The binder covers a surface of antibiotic biosynthesis monooxygenase, from Pseudomonadota, made of several β-strands and the helices and loops beside them. Exposed backbone lies there among aromatic, aliphatic and polar side chains.

Target sequence: MDEENFLKAWQDDAHFMKQQPGFISTQLHRAVGESPTYLNYAVWDTMADFRAAFSHPEFRAKLSAYPTSAVASPHLFQKVAVPGICVA

Starting design, a 92-residue minibinder: MVIIVDVTEEGDKLKAEIFYYDDNGREVRSETKTFDSLEEIEEYVREEMRRRGYENVMIFKFYSDDDTPFPVPGQNGDENAPAEFIIIIRLR

Co-folded model of the target and the binder:
């Protein structure tokens, strides 16, 4: 299966990203059951820091290590405060 | 060398923006095509990989109203604001 190769590629990417300015945290999740789906949640100090890291040629070159079966759906979020429920 | 495909939905079709990167992460080629399904996109890209000697592809599927790989909330978002990044990755 491609999972072993995916995890190795992700580990290498994460090592690079942990060294970049503004990196705060990253967490990889795997879907429960038979779904071959992962969620990567990452936090950066600023959007500018994130964009600089994601545009880095070394990061871009590492994308070639992922299995060809991988399909990614990326999103950027900001926290939203809802009174009485959660804070930003 | 990697092919990156940005997929957006347009009606019943999928618009694929296909970018070809060299080993230094520089874009050296691009094209835009319309397909009926992700399976058709994968078939096309597999042929391109064979023809051009690419070893890998990364497909990014974007939801409607999102034509960029990294959308900013609502406008010219605050570049100094914290960023939370989520990628959903599916192995097919």

All structures and binding changes here are computed, and none has been checked by experiment. The starting design, which has no reliably modelled position on the target, is the first running best.

## Step 1: Asp23 and Val57

Changing binder Asp23 to Pro and Val57 to Thr is predicted to be harmless, with no real gain. A loop loses a charge and strand 4 gains a hydroxyl, but the placement stays uncertain. The start remains the running best.

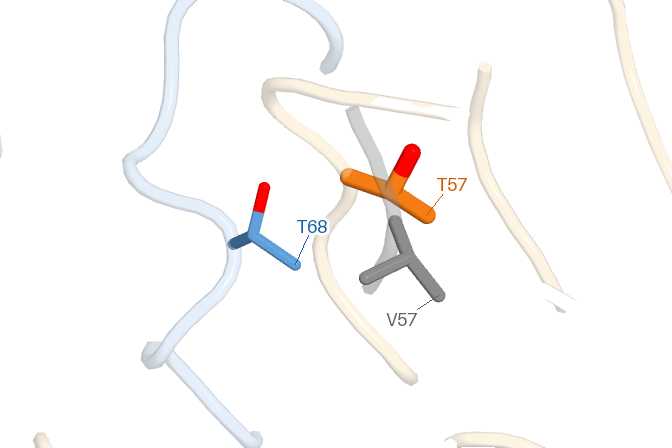
Val57 to Thr near target Thr68, with the old side chain gray, the new one orange and target residues blue. Throughout, dashed lines are the polar contacts of just the one model drawn; the text counts only contacts that most of the models share.

## Step 2: Phe70 and Pro73

Phe70 to Leu with Pro73 to Trp is expected to reduce affinity. These binder loop mutations remove one aromatic ring and add a larger one. Neither design docks convincingly, so contacts cannot explain the loss. Both are dropped.

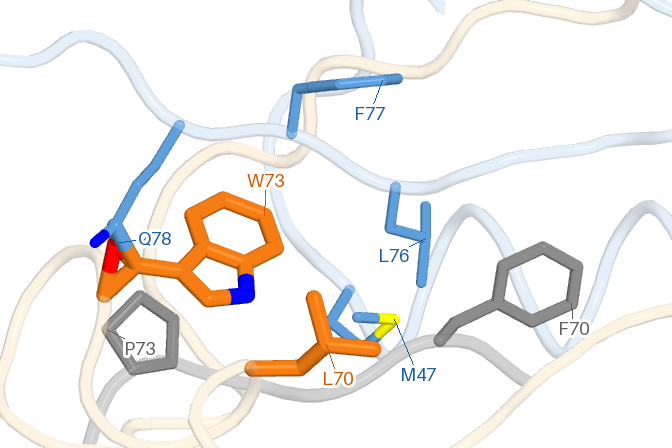
Phe70 to Leu and Pro73 to Trp, with the old binder overlaid on the new pose, beside target Met47, Leu76 and Phe77.

## Step 3: Phe60 and Pro69

Mutating Phe60 to Tyr and Pro69 to Ile is predicted to be harmful. The binder gains a hydroxyl on strand 4 and a more flexible loop, but no dependable interface shows why this matters. The start stays.

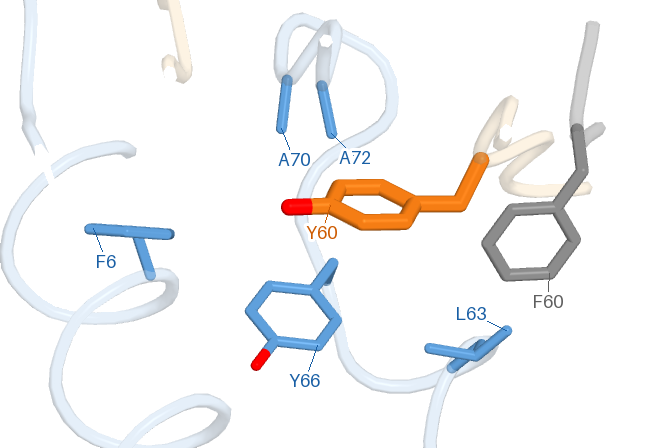
Phe60 to Tyr, with the old binder overlaid on the new pose, near target Leu63, Tyr66 and Ala72.

## Step 4: Asn24 and Phe60

Asn24 to Asp and Phe60 to Val together are expected to reduce affinity. One adds a negative charge to a binder loop, and the other shrinks a hydrophobic side chain. The binding mode is still unresolved, and neither is kept.

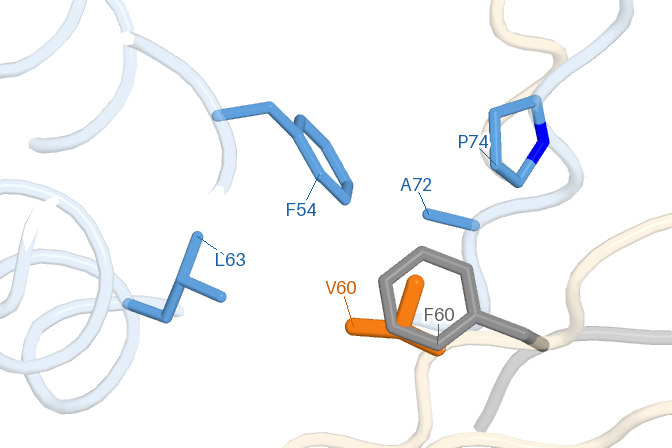
Phe60 to Val with target Phe54, Leu63, Ala72 and Pro74.

## Step 5: Asn56 and Glu84

Asn56 to Lys with Glu84 to Gln is expected to enhance affinity greatly. The binder now has a credible pose. On strand 4, Lys56 hydrogen-bonds to the backbone of target Ser64 and Tyr66 and rests against Thr68. On strand 5, Gln84 hydrogen-bonds to target Tyr41, lies against Tyr41, Val43 and Lys79, and pairs its backbone with Phe77.

Lysine's reach may suit the target's backbone carbonyls, and a neutral amide should be easier to bury than a carboxylate, though the two effects cannot be separated. This design becomes the running best.

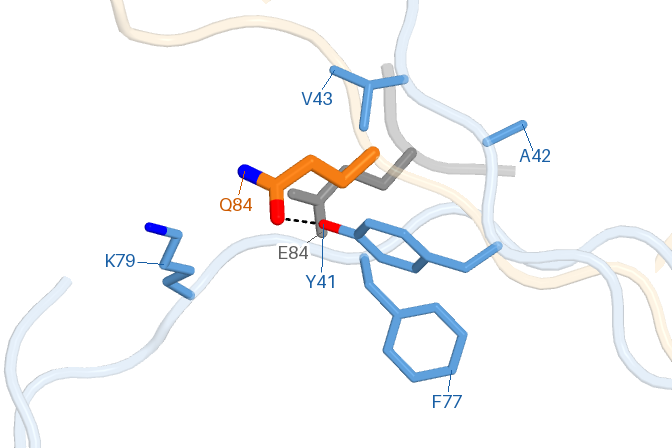
Glu84 to Gln with target Tyr41, Val43, Phe77 and Lys79.

## Step 6: Met58 and Ile86

The pair Met58 to Phe and Ile86 to Val is predicted to be helpful. On strand 4, Phe58 keeps methionine's contacts with target Tyr66 and Ala70 and adds Leu63. On strand 5, the smaller Val86 still meets target Leu39 and Phe77 and pairs with the His75 backbone. The ring may fill its hydrophobic patch better, but either mutation could be responsible. Both join the running best.

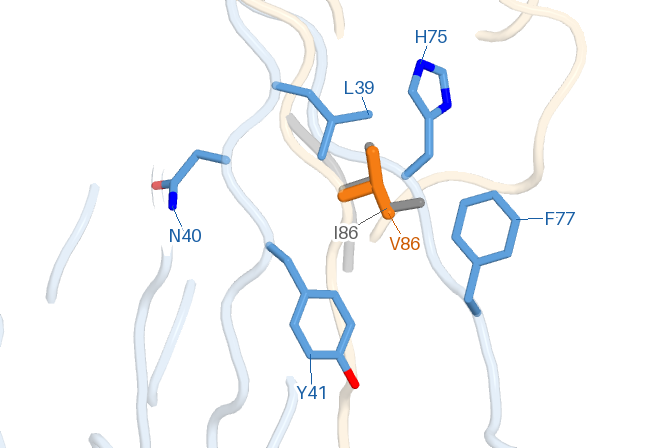
Ile86 to Val with target Leu39, Tyr41, His75 and Phe77.

## Step 7: Phe60 and Pro73

Phe60 to Pro with Pro73 to Phe is predicted to be very harmful. In the running best, Phe60 nestles against target Phe54, Leu63 and Ala72, while Pro73 touches target Pro74. The variant has no reliable placement. Proline removes both a ring and a backbone NH, so it may disrupt strand 4 as well as its packing. Both are discarded.

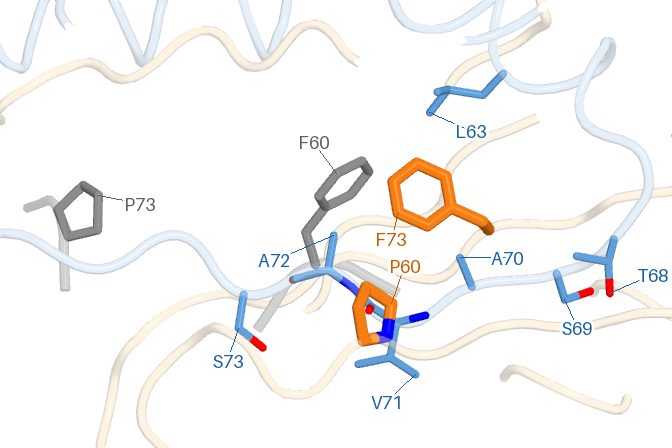
Pro73 to Phe and Phe60 to Pro, with the variant overlaid on the earlier pose, near target Leu63, Val71, Ala72 and Ser73.

## Step 8: Pro71 and Glu79

Two binder loop mutations, Pro71 to Gly and Glu79 to Asp, are expected to reduce affinity sharply. Asp79 preserves the salt bridge to target Arg51 and the backbone bonds to Met47 and Ala48. Gly71, however, loses proline's backbone bond to target Leu76 and only grazes His75.

Binder Lys56 and Val57 also lose hydrogen bonds to target Tyr66 and Ser69, respectively, despite some new packing elsewhere. A looser loop may be shifting the interface. The running best stands.

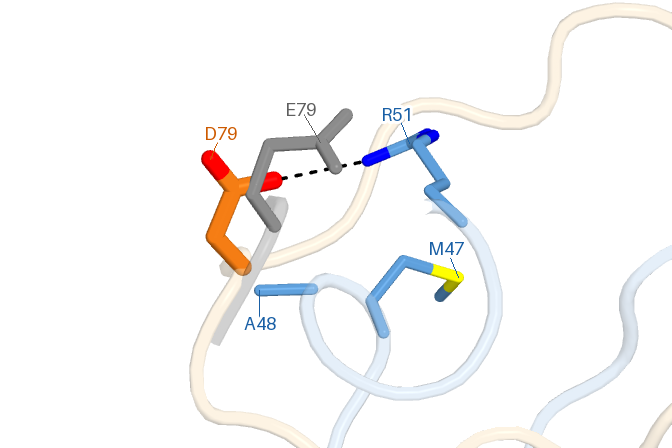
Glu79 to Asp with target Met47, Ala48 and Arg51.

## Step 9: Ile87 and Leu91

A large loss of affinity is expected from Ile87 to Thr with Leu91 to Ile, both on strand 5. Thr87 keeps its backbone bond to target Asn40 and still touches Pro74, but trades packing against Asn40 for Ala72. Ile91 retains target Phe6 and Tyr38 and adds packing with Asp2 and Pro36. These contacts do not account for the loss, although burying threonine's hydroxyl could be costly. Neither is retained.

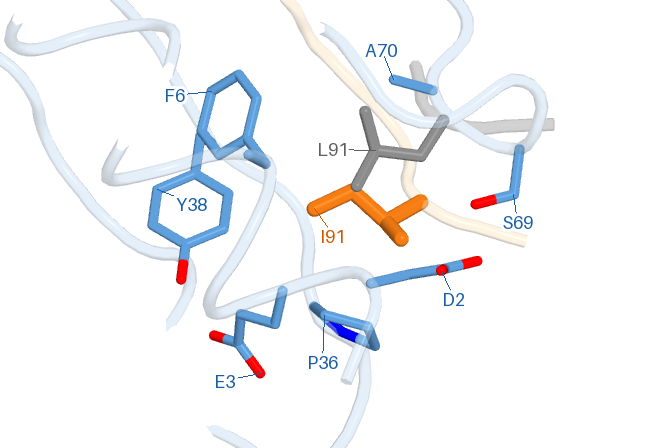
Leu91 to Ile with target Asp2, Phe6, Pro36 and Tyr38.

## Step 10: Pro71 and Leu91

Combining Pro71 to Gly with Leu91 to Gln is predicted to be harmful. Gly71 again lacks the bond to target Leu76, and neighboring binder Phe70 stops packing against target His75. Gln91 gains a hydrogen bond to target Thr68 but leaves Phe6 and Tyr38, possibly a poor exchange for leucine's nonpolar fit. The running best is unchanged.

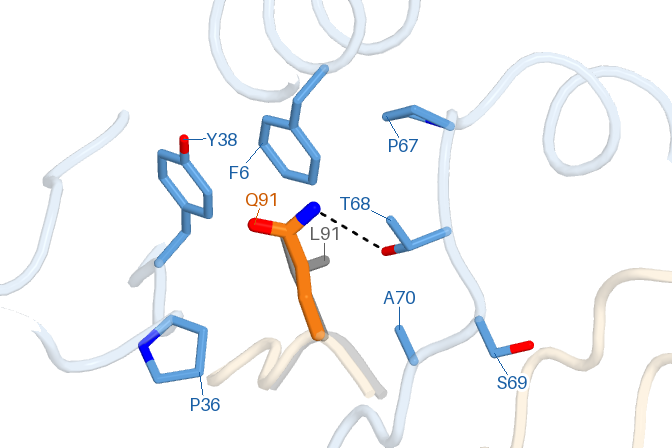
Leu91 to Gln with target Phe6, Pro36, Tyr38 and Thr68.

## Step 11: Ile87 and Arg90

Ile87 to Asp with Arg90 to Ser, both on strand 5, is expected to reduce affinity substantially. Asp87 gains a hydrogen bond to the backbone of target Ser73 but no longer packs against Asn40, and Ser90 keeps the backbone pairing with target Val71. Binder Leu91 loses target Tyr38, while binder Val57 and Arg92 lose contacts with target Ser69. One new bond may not repay burying a charge beside target Pro74. The pair is set aside.

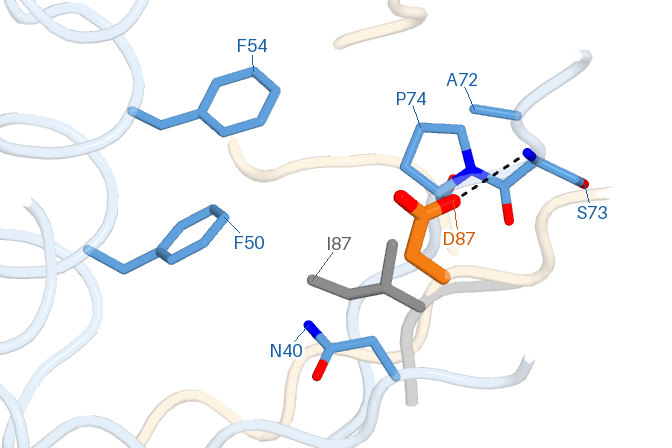
Ile87 to Asp with target Asn40, Phe54, Ser73 and Pro74.

## Step 12: Pro71 and Gln84

Changing Pro71 to Ile and Gln84 back to Glu is predicted to be severely harmful. The pose becomes uncertain, so neither the loop's bond to target Leu76 nor glutamine's bond to target Tyr41 can be relied on. This fits a preference for a neutral residue at 84, but losing the proline could also explain it. Neither is carried forward.

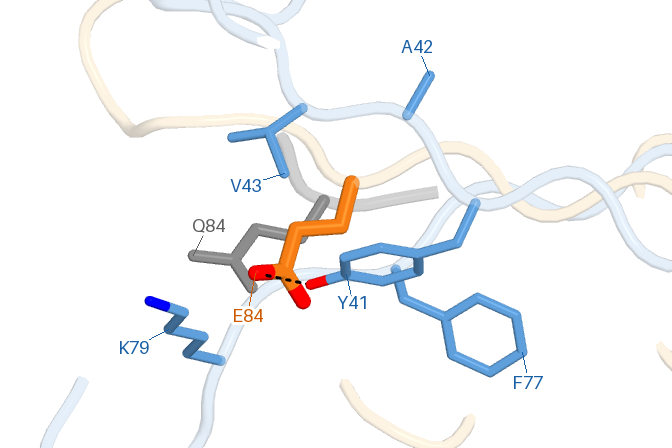
Gln84 to Glu with target Tyr41, Val43, Phe77 and Lys79.

## Step 13: Val57 and Pro73

Val57 to Gln with Pro73 to Val is expected to reduce affinity markedly. Val57 had bonded through its backbone to target Ser69 and Ala70, and Pro73 had rested on target Pro74. The variant no longer settles into a clear pose. Glutamine favors strands less than valine does, and losing proline may loosen the loop. The running best holds.

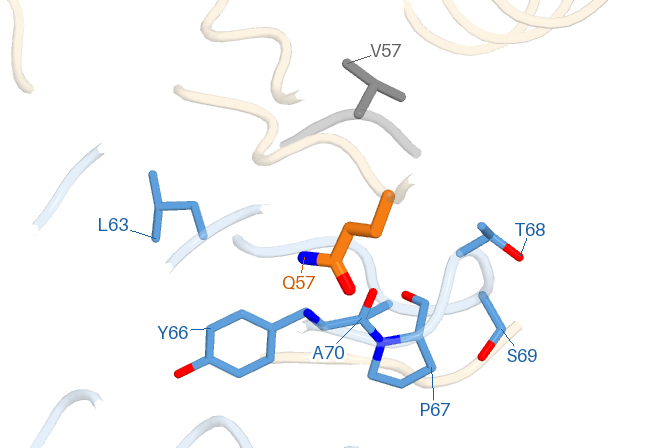
Val57 to Gln with target Tyr66, Thr68, Ser69 and Ala70.

## Step 14: Val86 and Ile87

Returning Val86 to Ile while changing Ile87 to Gln is predicted to be highly harmful. Ile86 keeps valine's contacts and adds target Tyr41. Gln87 swaps packing against target Asn40 for Ala72, and binder Ile59 loses target Val71. Isoleucine at 86 was compatible with the pose in step 5, so suspicion falls more on polarity at 87, without proof. Both are rejected.

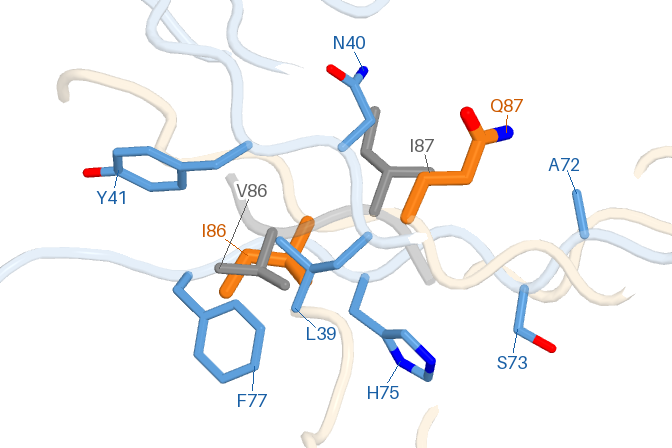
Val86 to Ile and Ile87 to Gln with target Leu39, Asn40, Tyr41 and Ala72.

## Step 15: Pro82 and Leu91

Pro82 to Tyr together with Leu91 to Tyr is expected to reduce affinity greatly. Pro82, in the loop before strand 5, had only brushed target Trp44, Asp45 and Thr46, while Leu91 had sat against target Phe6 and Tyr38. No trustworthy pose remains, perhaps because the loop needs its proline or the rings are too bulky. Neither is adopted.

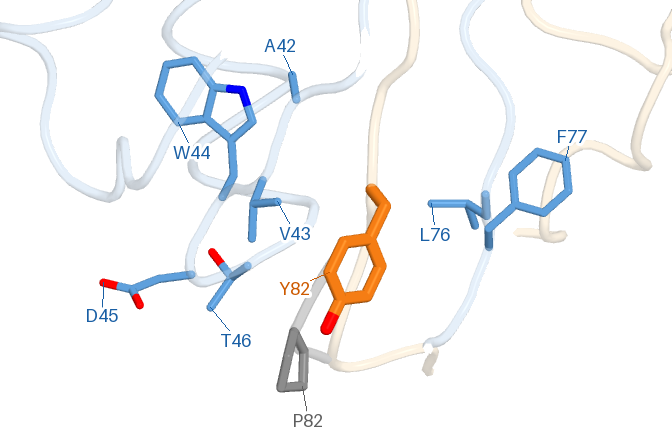
Pro82 to Tyr, with the variant overlaid on the earlier pose, near target Trp44, Asp45 and Thr46.

## Step 16: Val2 and Leu91

Mutating Val2 to Met and Leu91 to Tyr is predicted to be strongly harmful. On strand 1, Met2 keeps target Ser64 and also reaches Leu63. Tyr91 still touches target Phe6 but exchanges Tyr38 for Thr68. Binder Phe85 and Arg92 lose packing with target Leu76 and Ser69, respectively, suggesting that added bulk unsettles strand 5. The running best stays.

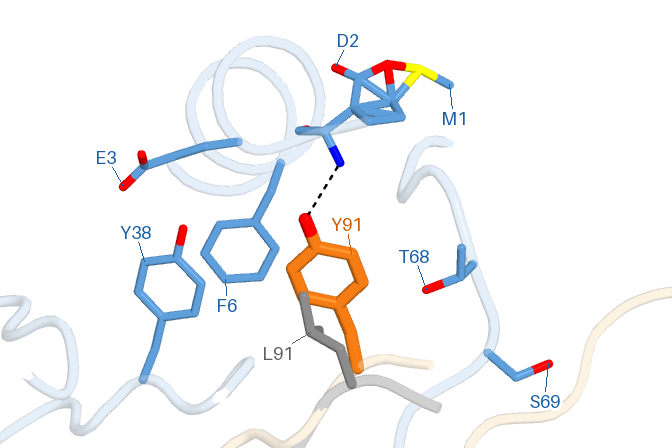
Leu91 to Tyr with target Phe6, Tyr38, Thr68 and Ser69.

## What this target wants

The overall best is the step 6 design, carrying Asn56 to Lys, Met58 to Phe, Glu84 to Gln and Ile86 to Val. Its modelled interface is confident, and its predicted affinity is far above that of the start.

Final sequence: MVIIVDVTEEGDKLKAEIFYYDDNGREVRSETKTFDSLEEIEEYVREEMRRRGYEKVFIFKFYSDDDTPFPVPGQNGDENAPAQFVIIIRLR

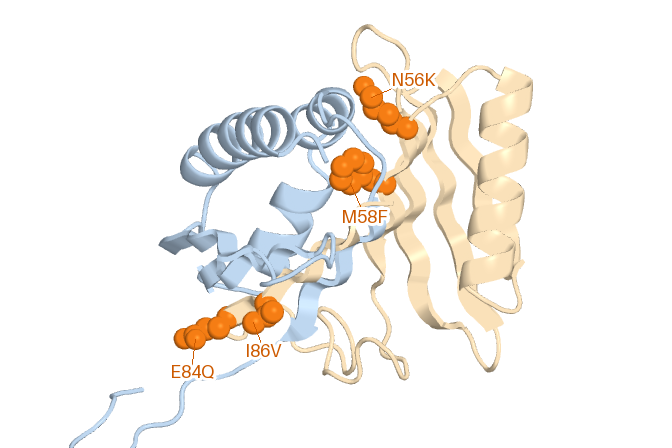
The whole final complex, with the target pale blue, the binder pale orange and side chains that differ from the start as orange spheres.

The predictions favor a binder that pairs its strands with the target's. Binder strand 5 bonds to target Pro36 through Trp44 on one side and Val71 through Phe77 on the other, while strand 4 pairs with target Ala70 and Ala72.

Hydrophobic side chains fill out this frame: binder Phe58 and Phe60 around target Leu63, Phe85 against target Trp44 and Phe50, Val86 against target Leu39 and Phe77, Ile87 by target Pro74, and Leu91 against target Phe6 and Tyr38. The favored polar contacts are a long amine at binder 56 for the target backbone and a neutral amide at 84 for target Tyr41. Binder Asp6 and Glu79 add salt bridges to target Arg60 and Arg51.

The predictions disfavor polar residues at binder 87, replacing Phe60 or Leu91, and removing the loop prolines at 71 and 73. Extra contacts alone do not ensure better predicted binding. Because every step changes two residues, these preferences remain inferences.